# Nanobody variants against RusA

The target is the crossover junction endodeoxyribonuclease RusA.

Target sequence: MRPTVRLQLPYPPSVNSYWRANGHRRFISKEGVAFTKEVDLIVKQSGAKSFGENRVAISVMIHPRSKRKFDLDNTLKAILDALMKAGMYNDDSQIDYIEIARGEAVPKGAAVIHLYDFIGEEHGSTK

Starting nanobody, numbered sequentially: QVQLVESGGGLVQPGRSLRLSCAASGYDLSDYPVAWYRQAPGKQRELVASIFPFGGTRYADSVKGRFTISRDNGKNTVYLQMNSLKPEDTAVYYCNVNQGNYWGQGTQVTVSS

Computed backbone of the complex, before any changes:
């Protein structure tokens, strides 16, 4: 089992801030690119190793910028995509467990994540 | 240096309760997944219960409704409340933080008349 990876990320862009439309085409906005680059840097500076093809789990605490109402799941997509692009895992299908919660508001917001091997039943282990 | 200490095991009659403790030193459990495993003689070690960093829990089918995993971050301790104990629950119980292959000595639970 790999050690649990704890990362503090900037507040993720919303769906409206992550994607832009140009006619019938969609592409990642400047805000989306900036977030992805910040996450990549944080992952590299952490020294965390990829989980490869392991089954993984993630715990996400979203600290909003204000008490304004928002949908938690609108923040999750950007986080999962950015972690994948940063190389923490190869495909979102590896994620077997997700928990996400609202934290207290903080200036500029934040997302605190824990990424770890999925804890399932373990049989035949001699370790 | 990280140390995990399991305690609270013992010999009890069927139908009684025990509470196991997993106390950590040199390591903050509040931000990490923690699991209880058990191993009976001649059997493979099996997952009993998990608690995730934000309070989500998962149980083996054999213990659902009888066992409860919980966390007290103020005491840096994870608990396993075991109610309605059965002879089949007899095993050595281990806590594990998802931080590699650390397995302590465990705590023995024996359920017998």
């Amino acid at each position: 089992m790999r050690p649990t990876v704890r990362l503090q990320l900037p507040y993720p862009p919303s769906v409206n801030s992550y994607w832009r439309a140009n006619g019938h085409r969609r592409f990642i906005s400047k805000e989306g690119v900036a977030f992805t680059k910040e996450v990549d840097l944080i992952v590299k500076q952490s020294g965390a190793k990829s989980f490869g093809e392991n089954r993984v789990a993630i715990s996400v605490m979203i600290h909003p910028r204000s008490k304004r109402k928002f949908d938690l799941d609108n923040t999750l997509k950007a986080i999962l995509d950015a972690l994948m692009k940063a190389g923490m895992y190869n495909d979102d299908s590896q994620i077997d467990y997700i928990e996400i919660a609202r934290g207290e508001a903080v200036p500029k917001g934040a997302a605190v994540i824990h990424l770890y091997d999925f804890i399932g039943e373990e049989h035949g282990s001699t370790k | 240096q990280v140390q995990l200490v399991e305690s609270g095991g013992g010999l009890v009659q069927p139908g009684r309760s025990l509470r196991l403790s997993c106390a950590a030193s040199g390591y903050d459990l509040s931000d990490y997944p923690v699991a209880w495993y058990r191993q009976a003689p001649g059997k493979q070690r099996e997952l009993v219960a998990s608690i995730f960093p934000f309070g989500g829990t998962r149980y083996a089918d054999s213990v659902k409704g009888r066992f409860t995993i919980s966390r007290d971050n103020g005491k840096n301790t994870v608990y396993l409340q075991m109610n309605s104990l059965k002879p089949e629950d007899t095993a050595v119980y281990y806590c594990n933080v998802n931080q590699g292959n650390y397995w302590g000595q465990g705590t023995q639970v024996t359920v017998s008349s």

All structures and binding effects here come from computation, not experiment.

## CDR2 and CDR3

The first variant of the starting template is Phe54→Tyr. This CDR2 ring rests on target Ser59, Val60, Met61 and Glu99, and its backbone hydrogen-bonds to Glu99. The variant is expected to be a weaker binder. No reliable pose emerges; the added hydroxyl may be hard to accommodate in this template.

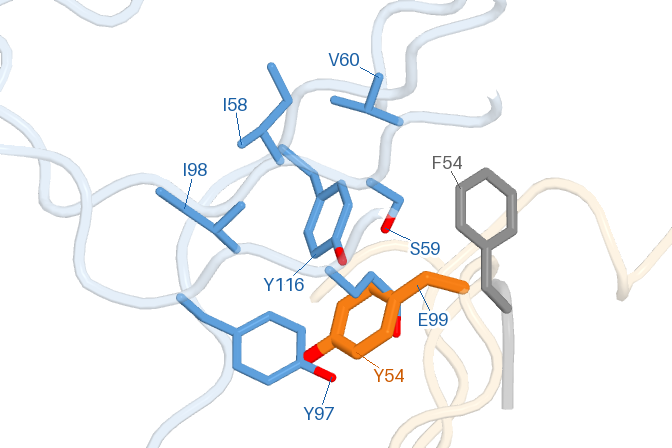
Phe54→Tyr overlaid on the template pose near target Ser59, Val60 and Glu99, with the old side chain gray, the new orange and the target blue. Here and below, any dashes link polar atoms that lie close in one sampled model; the description keeps to bonds found in a majority of the models.

Gly56→Asn + Gly100→Phe replaces glycines that graze the target, the first at Tyr97 and Glu99, the second at Met1. A large loss is predicted, and the complex cannot be placed with confidence. Either loop may need glycine's small size or flexibility.

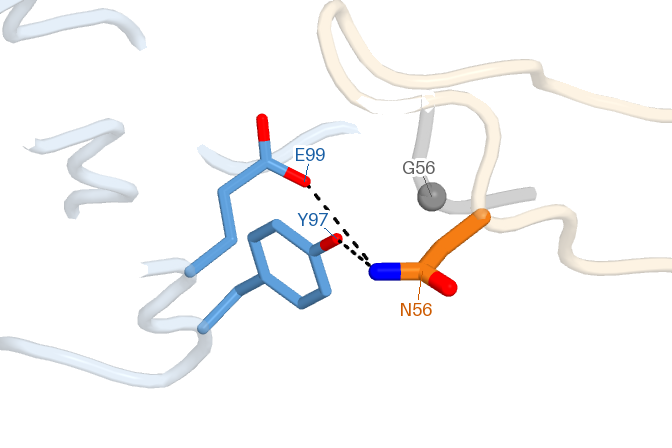
Gly56→Asn beside target Tyr97 and Glu99.

Asn98→Asp alters a CDR3 residue that touches target Met1 and Ile119 and hydrogen-bonds to Thr4 and the Asp117 backbone. It gives a predicted gain and becomes the template. In a shifted pose, Asp98 lies against target Pro3 and bonds to both the backbone and side chain of Thr4, while CDR2 gains contact with target His114 and Tyr97. A carboxylate probably suits threonine's neighboring NH and hydroxyl donors.

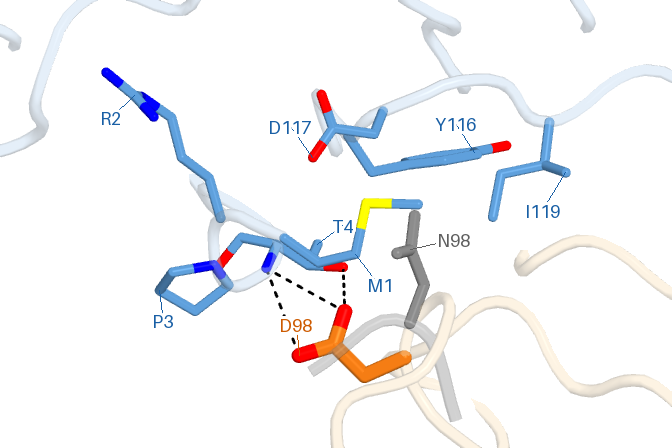
Asn98→Asp near target Pro3, Thr4 and Asp117.

## CDR1 and CDR2 on the target's strands

In Phe52→Tyr + Gly55→Glu, the original ring sits on target Tyr97 and Tyr116, and the glycine skims target Glu99. The variant is expected to be a much weaker binder and has no dependable pose. Repulsion between the glutamates is plausible, though the new hydroxyl could also contribute.

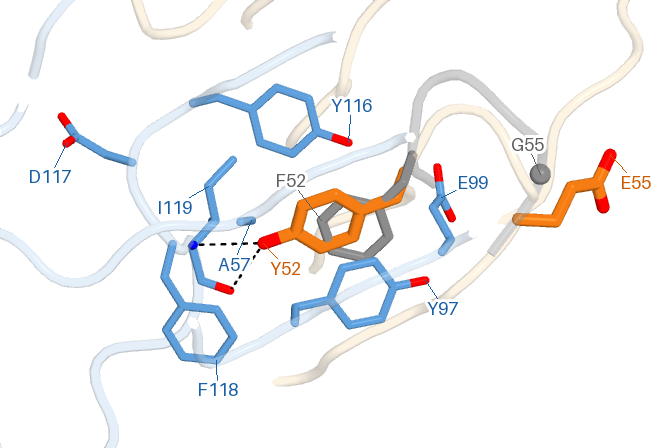
Phe52→Tyr + Gly55→Glu near target Tyr97, Glu99 and Tyr116.

Next is Asp31→Asn + Phe54→Thr + Arg58→Gly. Asp31 meets target Arg6 and His114, Phe54 covers the target's Ser59–Met61 strand, and Arg58 touches target Tyr97 and Phe118. The predicted loss is large and the pose uncertain. Removing two bulky side chains probably sacrifices packing.

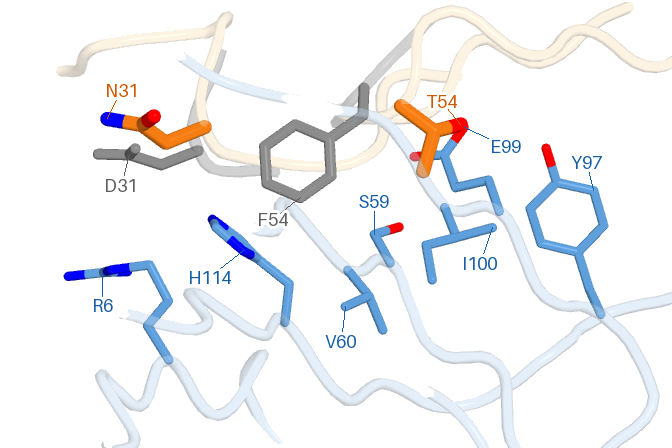
Phe54→Thr + Asp31→Asn overlaid on the template pose near target Arg6, Ser59 and His114.

Tyr32→Ile removes a CDR1 ring that leans on target Thr4 and hydrogen-bonds to target Arg6. Weaker binding is expected. Isoleucine only brushes Arg6, and binder Asp31, Pro53 and Arg58 also lose contacts, suggesting that the tyrosine helps seat the loops.

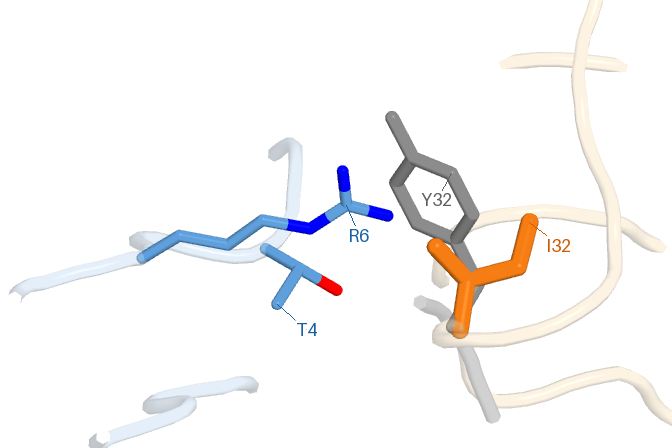
Tyr32→Ile beside target Thr4 and Arg6.

Pro53→Leu + Asn101→Gln changes a proline lying on target Ser59, His114 and Tyr116, and an asparagine that scarcely reaches the target's N-terminus. With a large predicted gain, this becomes the template. Leu53 keeps the proline's partners and adds a backbone hydrogen bond to target Glu99, while Gln101 settles against target Arg2 and Pro3. Binder Phe52 now reaches target Phe118, and Phe54 reaches target Ile100 and Ala101, although Asp31 loosens its hold. Leucine supplies the backbone NH that proline lacks, a likely benefit, but neither mutation is tested alone.

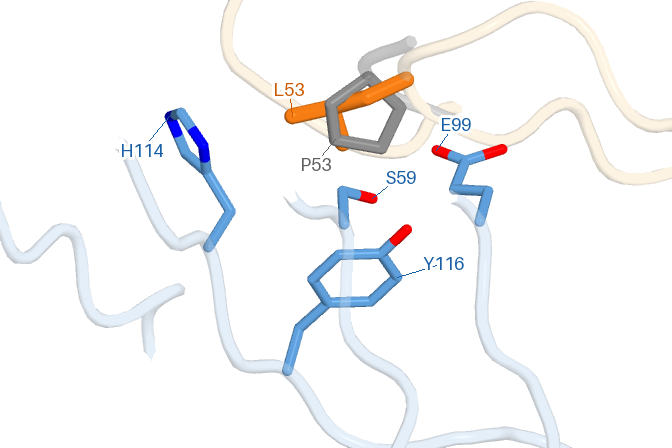
Pro53→Leu among target Ser59, Glu99, His114 and Tyr116.

Asp31→Leu + Leu53→His + Phe54→His alters a faint contact with target His114 and both residues whose backbones bond to target Glu99. A much weaker binder is expected, with no convincing pose. The histidines may be too polar to replace the hydrophobic pair.

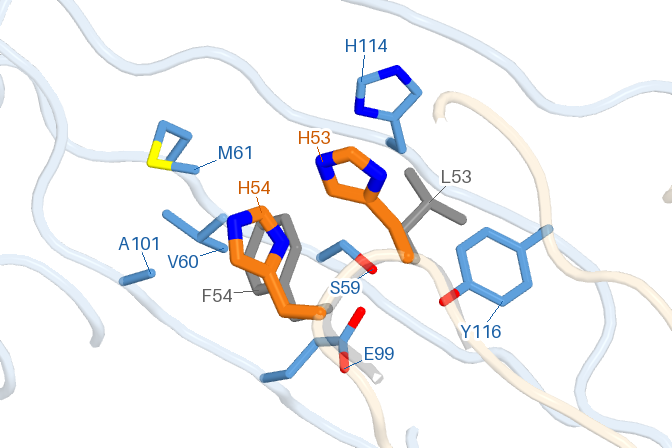
Phe54→His + Leu53→His overlaid on the template pose near target Ser59, Met61 and Glu99.

Leu53→Met + Phe54→Tyr + Gly56→Glu changes the same pair and the glycine bordering target Tyr97 and Glu99. The result is a large predicted loss, with the pose unresolved. An acid near Glu99 may be repelled, though the three effects cannot be separated.

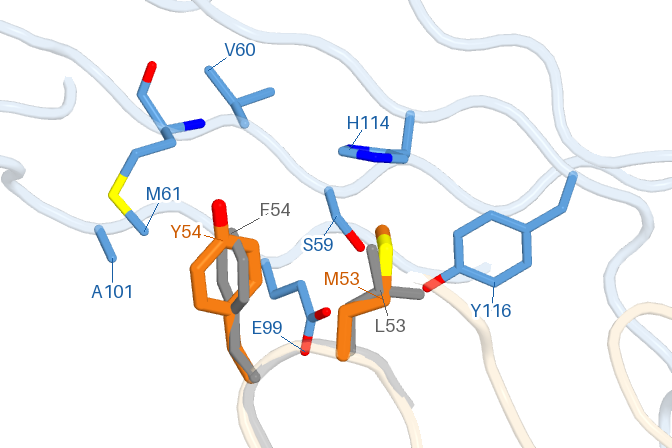
Phe54→Tyr + Leu53→Met overlaid on the template pose near target Met61, Glu99 and Tyr116.

Phe52→Leu replaces the ring nestled among target Tyr97, Tyr116 and Phe118. Binding is expected to be much weaker. Leucine retains both tyrosines but misses Phe118, so this aromatic cluster appears to favor a broad, flat partner.

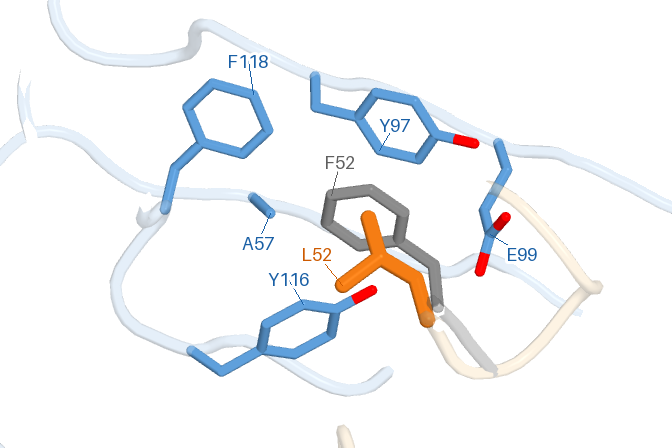
Phe52→Leu among target Tyr97, Tyr116 and Phe118.

## The terminal segments and neighboring strands

Pro33→Lys changes a CDR1 residue resting on target Tyr116. A loss is predicted. Lysine keeps that contact and forms a salt bridge with target Glu122, but the pose shifts and binder Asp61 loses its backbone hydrogen bond to target Glu121. These mixed changes do not clearly explain the result.

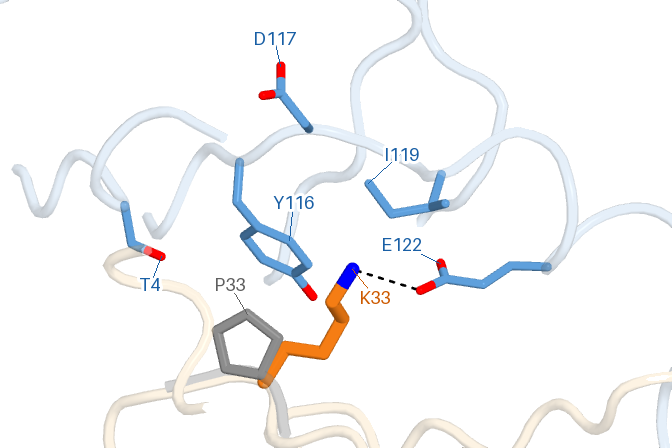
Pro33→Lys near target Tyr116 and Glu122.

Tyr32→His + Asp98→Asn centers on target Thr4, which the tyrosine now only grazes and the aspartate holds by hydrogen bonds. The variant is expected to be a weaker binder. His32 gains a bond to Thr4, while Asn98 keeps the bond to its backbone but loses the one to its side chain. This fits the earlier preference for aspartate, although histidine may share responsibility.

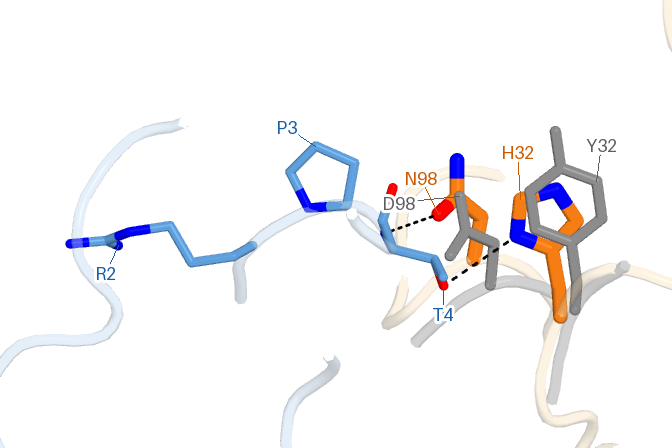
Asp98→Asn + Tyr32→His beside target Arg2, Pro3 and Thr4.

Phe54→Leu + Gln101→Gly shrinks the ring on the target's Ser59–Met61 strand and removes the side chain on target Arg2 and Pro3. A large predicted loss follows. Leu54 still bonds to target Glu99 but no longer reaches Val60, Met61 or Ala101, and Gly101 makes no lasting contact. Reduced packing at either site could be the cause.

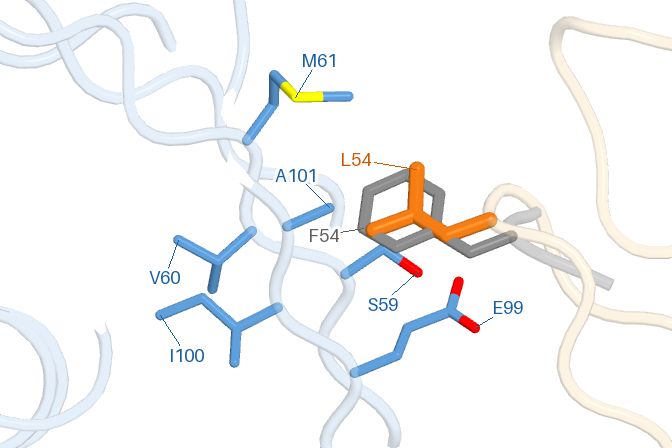
Phe54→Leu near target Val60, Met61, Glu99 and Ala101.

Pro33→Ser + Gly100→Leu replaces the proline on target Tyr116 and the glycine near target Met1. This is expected to be a much weaker binder, and no trustworthy pose is found. As with the earlier phenylalanine, bulk at position 100 may disturb CDR3, but neither variant isolates it.

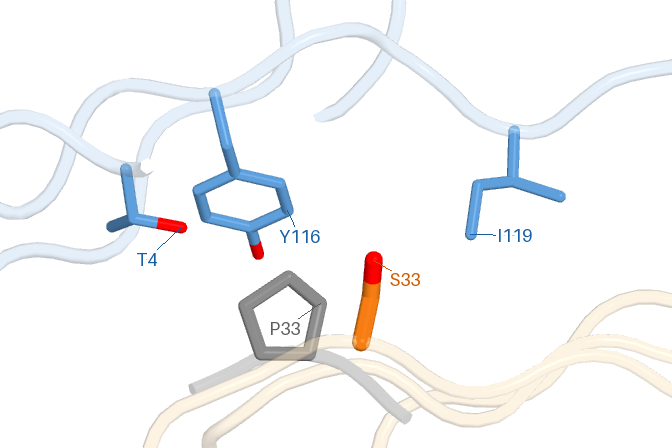
Pro33→Ser near target Thr4, Tyr116 and Ile119.

Tyr59→His alters a binder residue in marginal contact with target Glu121. Predicted binding is essentially unchanged, and the template stays. Histidine is just as peripheral, which probably explains the indifference.

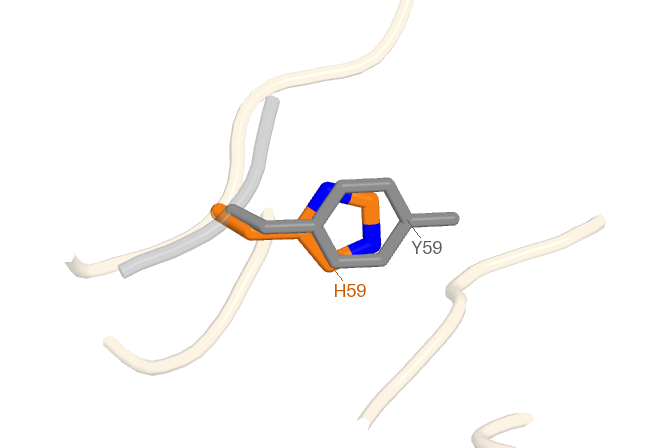
Tyr59→His, with no target residue close enough to draw.

Tyr32→Asn + Phe54→Leu + Arg58→Leu changes a light contact with target Thr4, the ring on target Ser59–Met61, and a contact with target Phe118. The predicted loss is large. Asn32 bonds to Thr4 and Leu58 retains Phe118, but binder Asp98 loses its Thr4 bonds. Leu54 again misses target Val60, Met61 and Ala101, suggesting that leucine underfills this site.

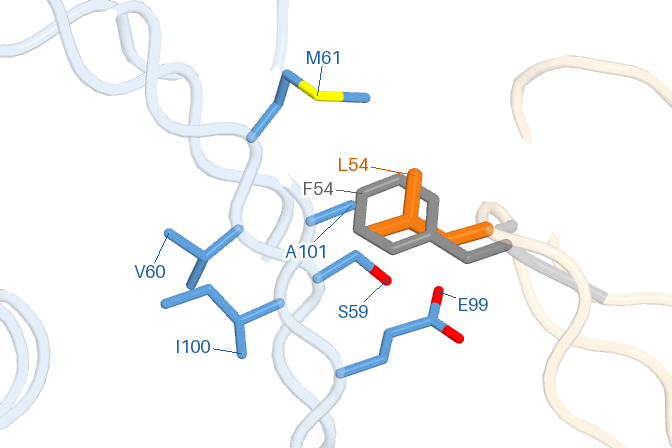
Phe54→Leu against target Ser59, Met61, Glu99 and Ile100.

Pro33→Lys + Phe54→Tyr + Gln99→Asn revisits the proline on target Tyr116 and the ring on target Ser59–Met61. It also shortens a CDR3 glutamine that touches target Met1 and Ile119 and bonds to the Asp117 backbone. The variant is expected to be a stronger binder and becomes the template. Lys33 forms a salt bridge with target Glu122, Tyr54 preserves the strand contacts, and Asn99 keeps target Met1 and Asp117. The pose shifts, letting binder Asp31 pair with target Arg6 and hydrogen-bond to His114. Lys33 and Tyr54 each gave a predicted loss alone, the latter in an older template, so their value seems to depend on context. Asn99's own share is unknown.

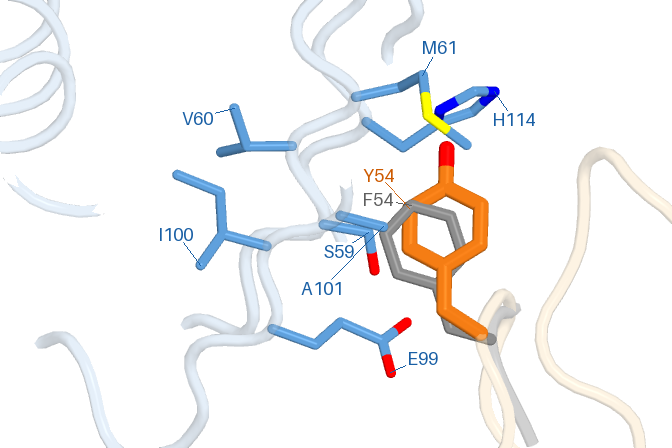
Phe54→Tyr near target Ser59, Val60, Met61 and Glu99.

Leu53→Arg replaces the leucine lodged against target Ser59, His114 and Tyr116. A large loss is predicted, with no reliable pose. A long, charged side chain probably fits poorly in that space.

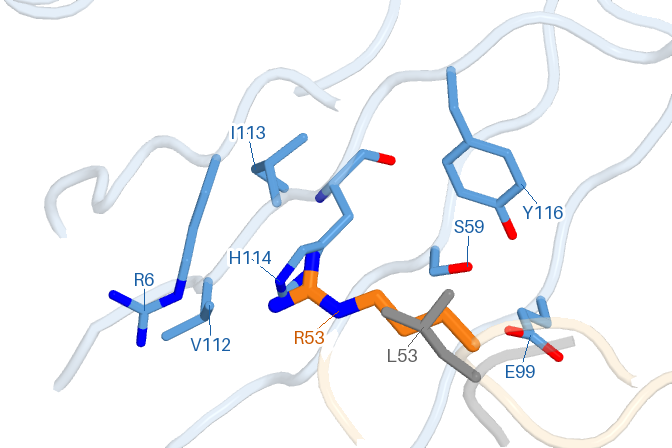
Leu53→Arg overlaid on the template pose near target Ser59, His114 and Tyr116.

## The whole interface

The best design carries Pro33→Lys + Pro53→Leu + Phe54→Tyr + Asn98→Asp + Gln99→Asn + Asn101→Gln. It is expected to be a much stronger binder than the starting nanobody, and its interface is modelled with confidence.

Final sequence: QVQLVESGGGLVQPGRSLRLSCAASGYDLSDYKVAWYRQAPGKQRELVASIFLYGGTRYADSVKGRFTISRDNGKNTVYLQMNSLKPEDTAVYYCNVDNGQYWGQGTQVTVSS

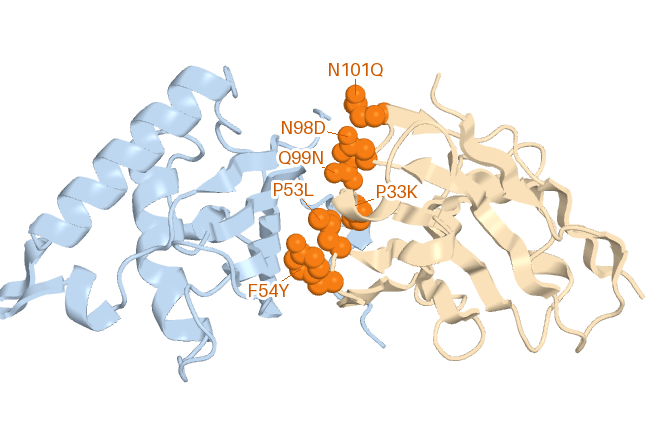
The final complex, with the target pale blue, the binder pale orange and the mutated side chains as orange spheres.

The predictions favor a hydrophobic CDR2 across the target's strands: phenylalanine at 52 for the aromatic cluster, leucine at 53, and phenylalanine or, in a suitable context, tyrosine at 54. The backbones of 53 and 54 both bond to target Glu99. In CDR3, they favor aspartate at 98 for target Thr4, with amide side chains at 99 and 101 along the target's N-terminus.

Around this core, the best model keeps Tyr32 on target Thr4 and pairs binder Asp31 and Lys33 with target Arg6 and Glu122, although adding a salt bridge does not by itself ensure a predicted gain. The predictions disfavor leucine at 52, arginine at 53 and isoleucine at 32. Less certainly, since the evidence comes from combined mutations, they also discourage smaller side chains at 54, acids at 55 or 56 near target Glu99, and bulk in place of binder Gly100.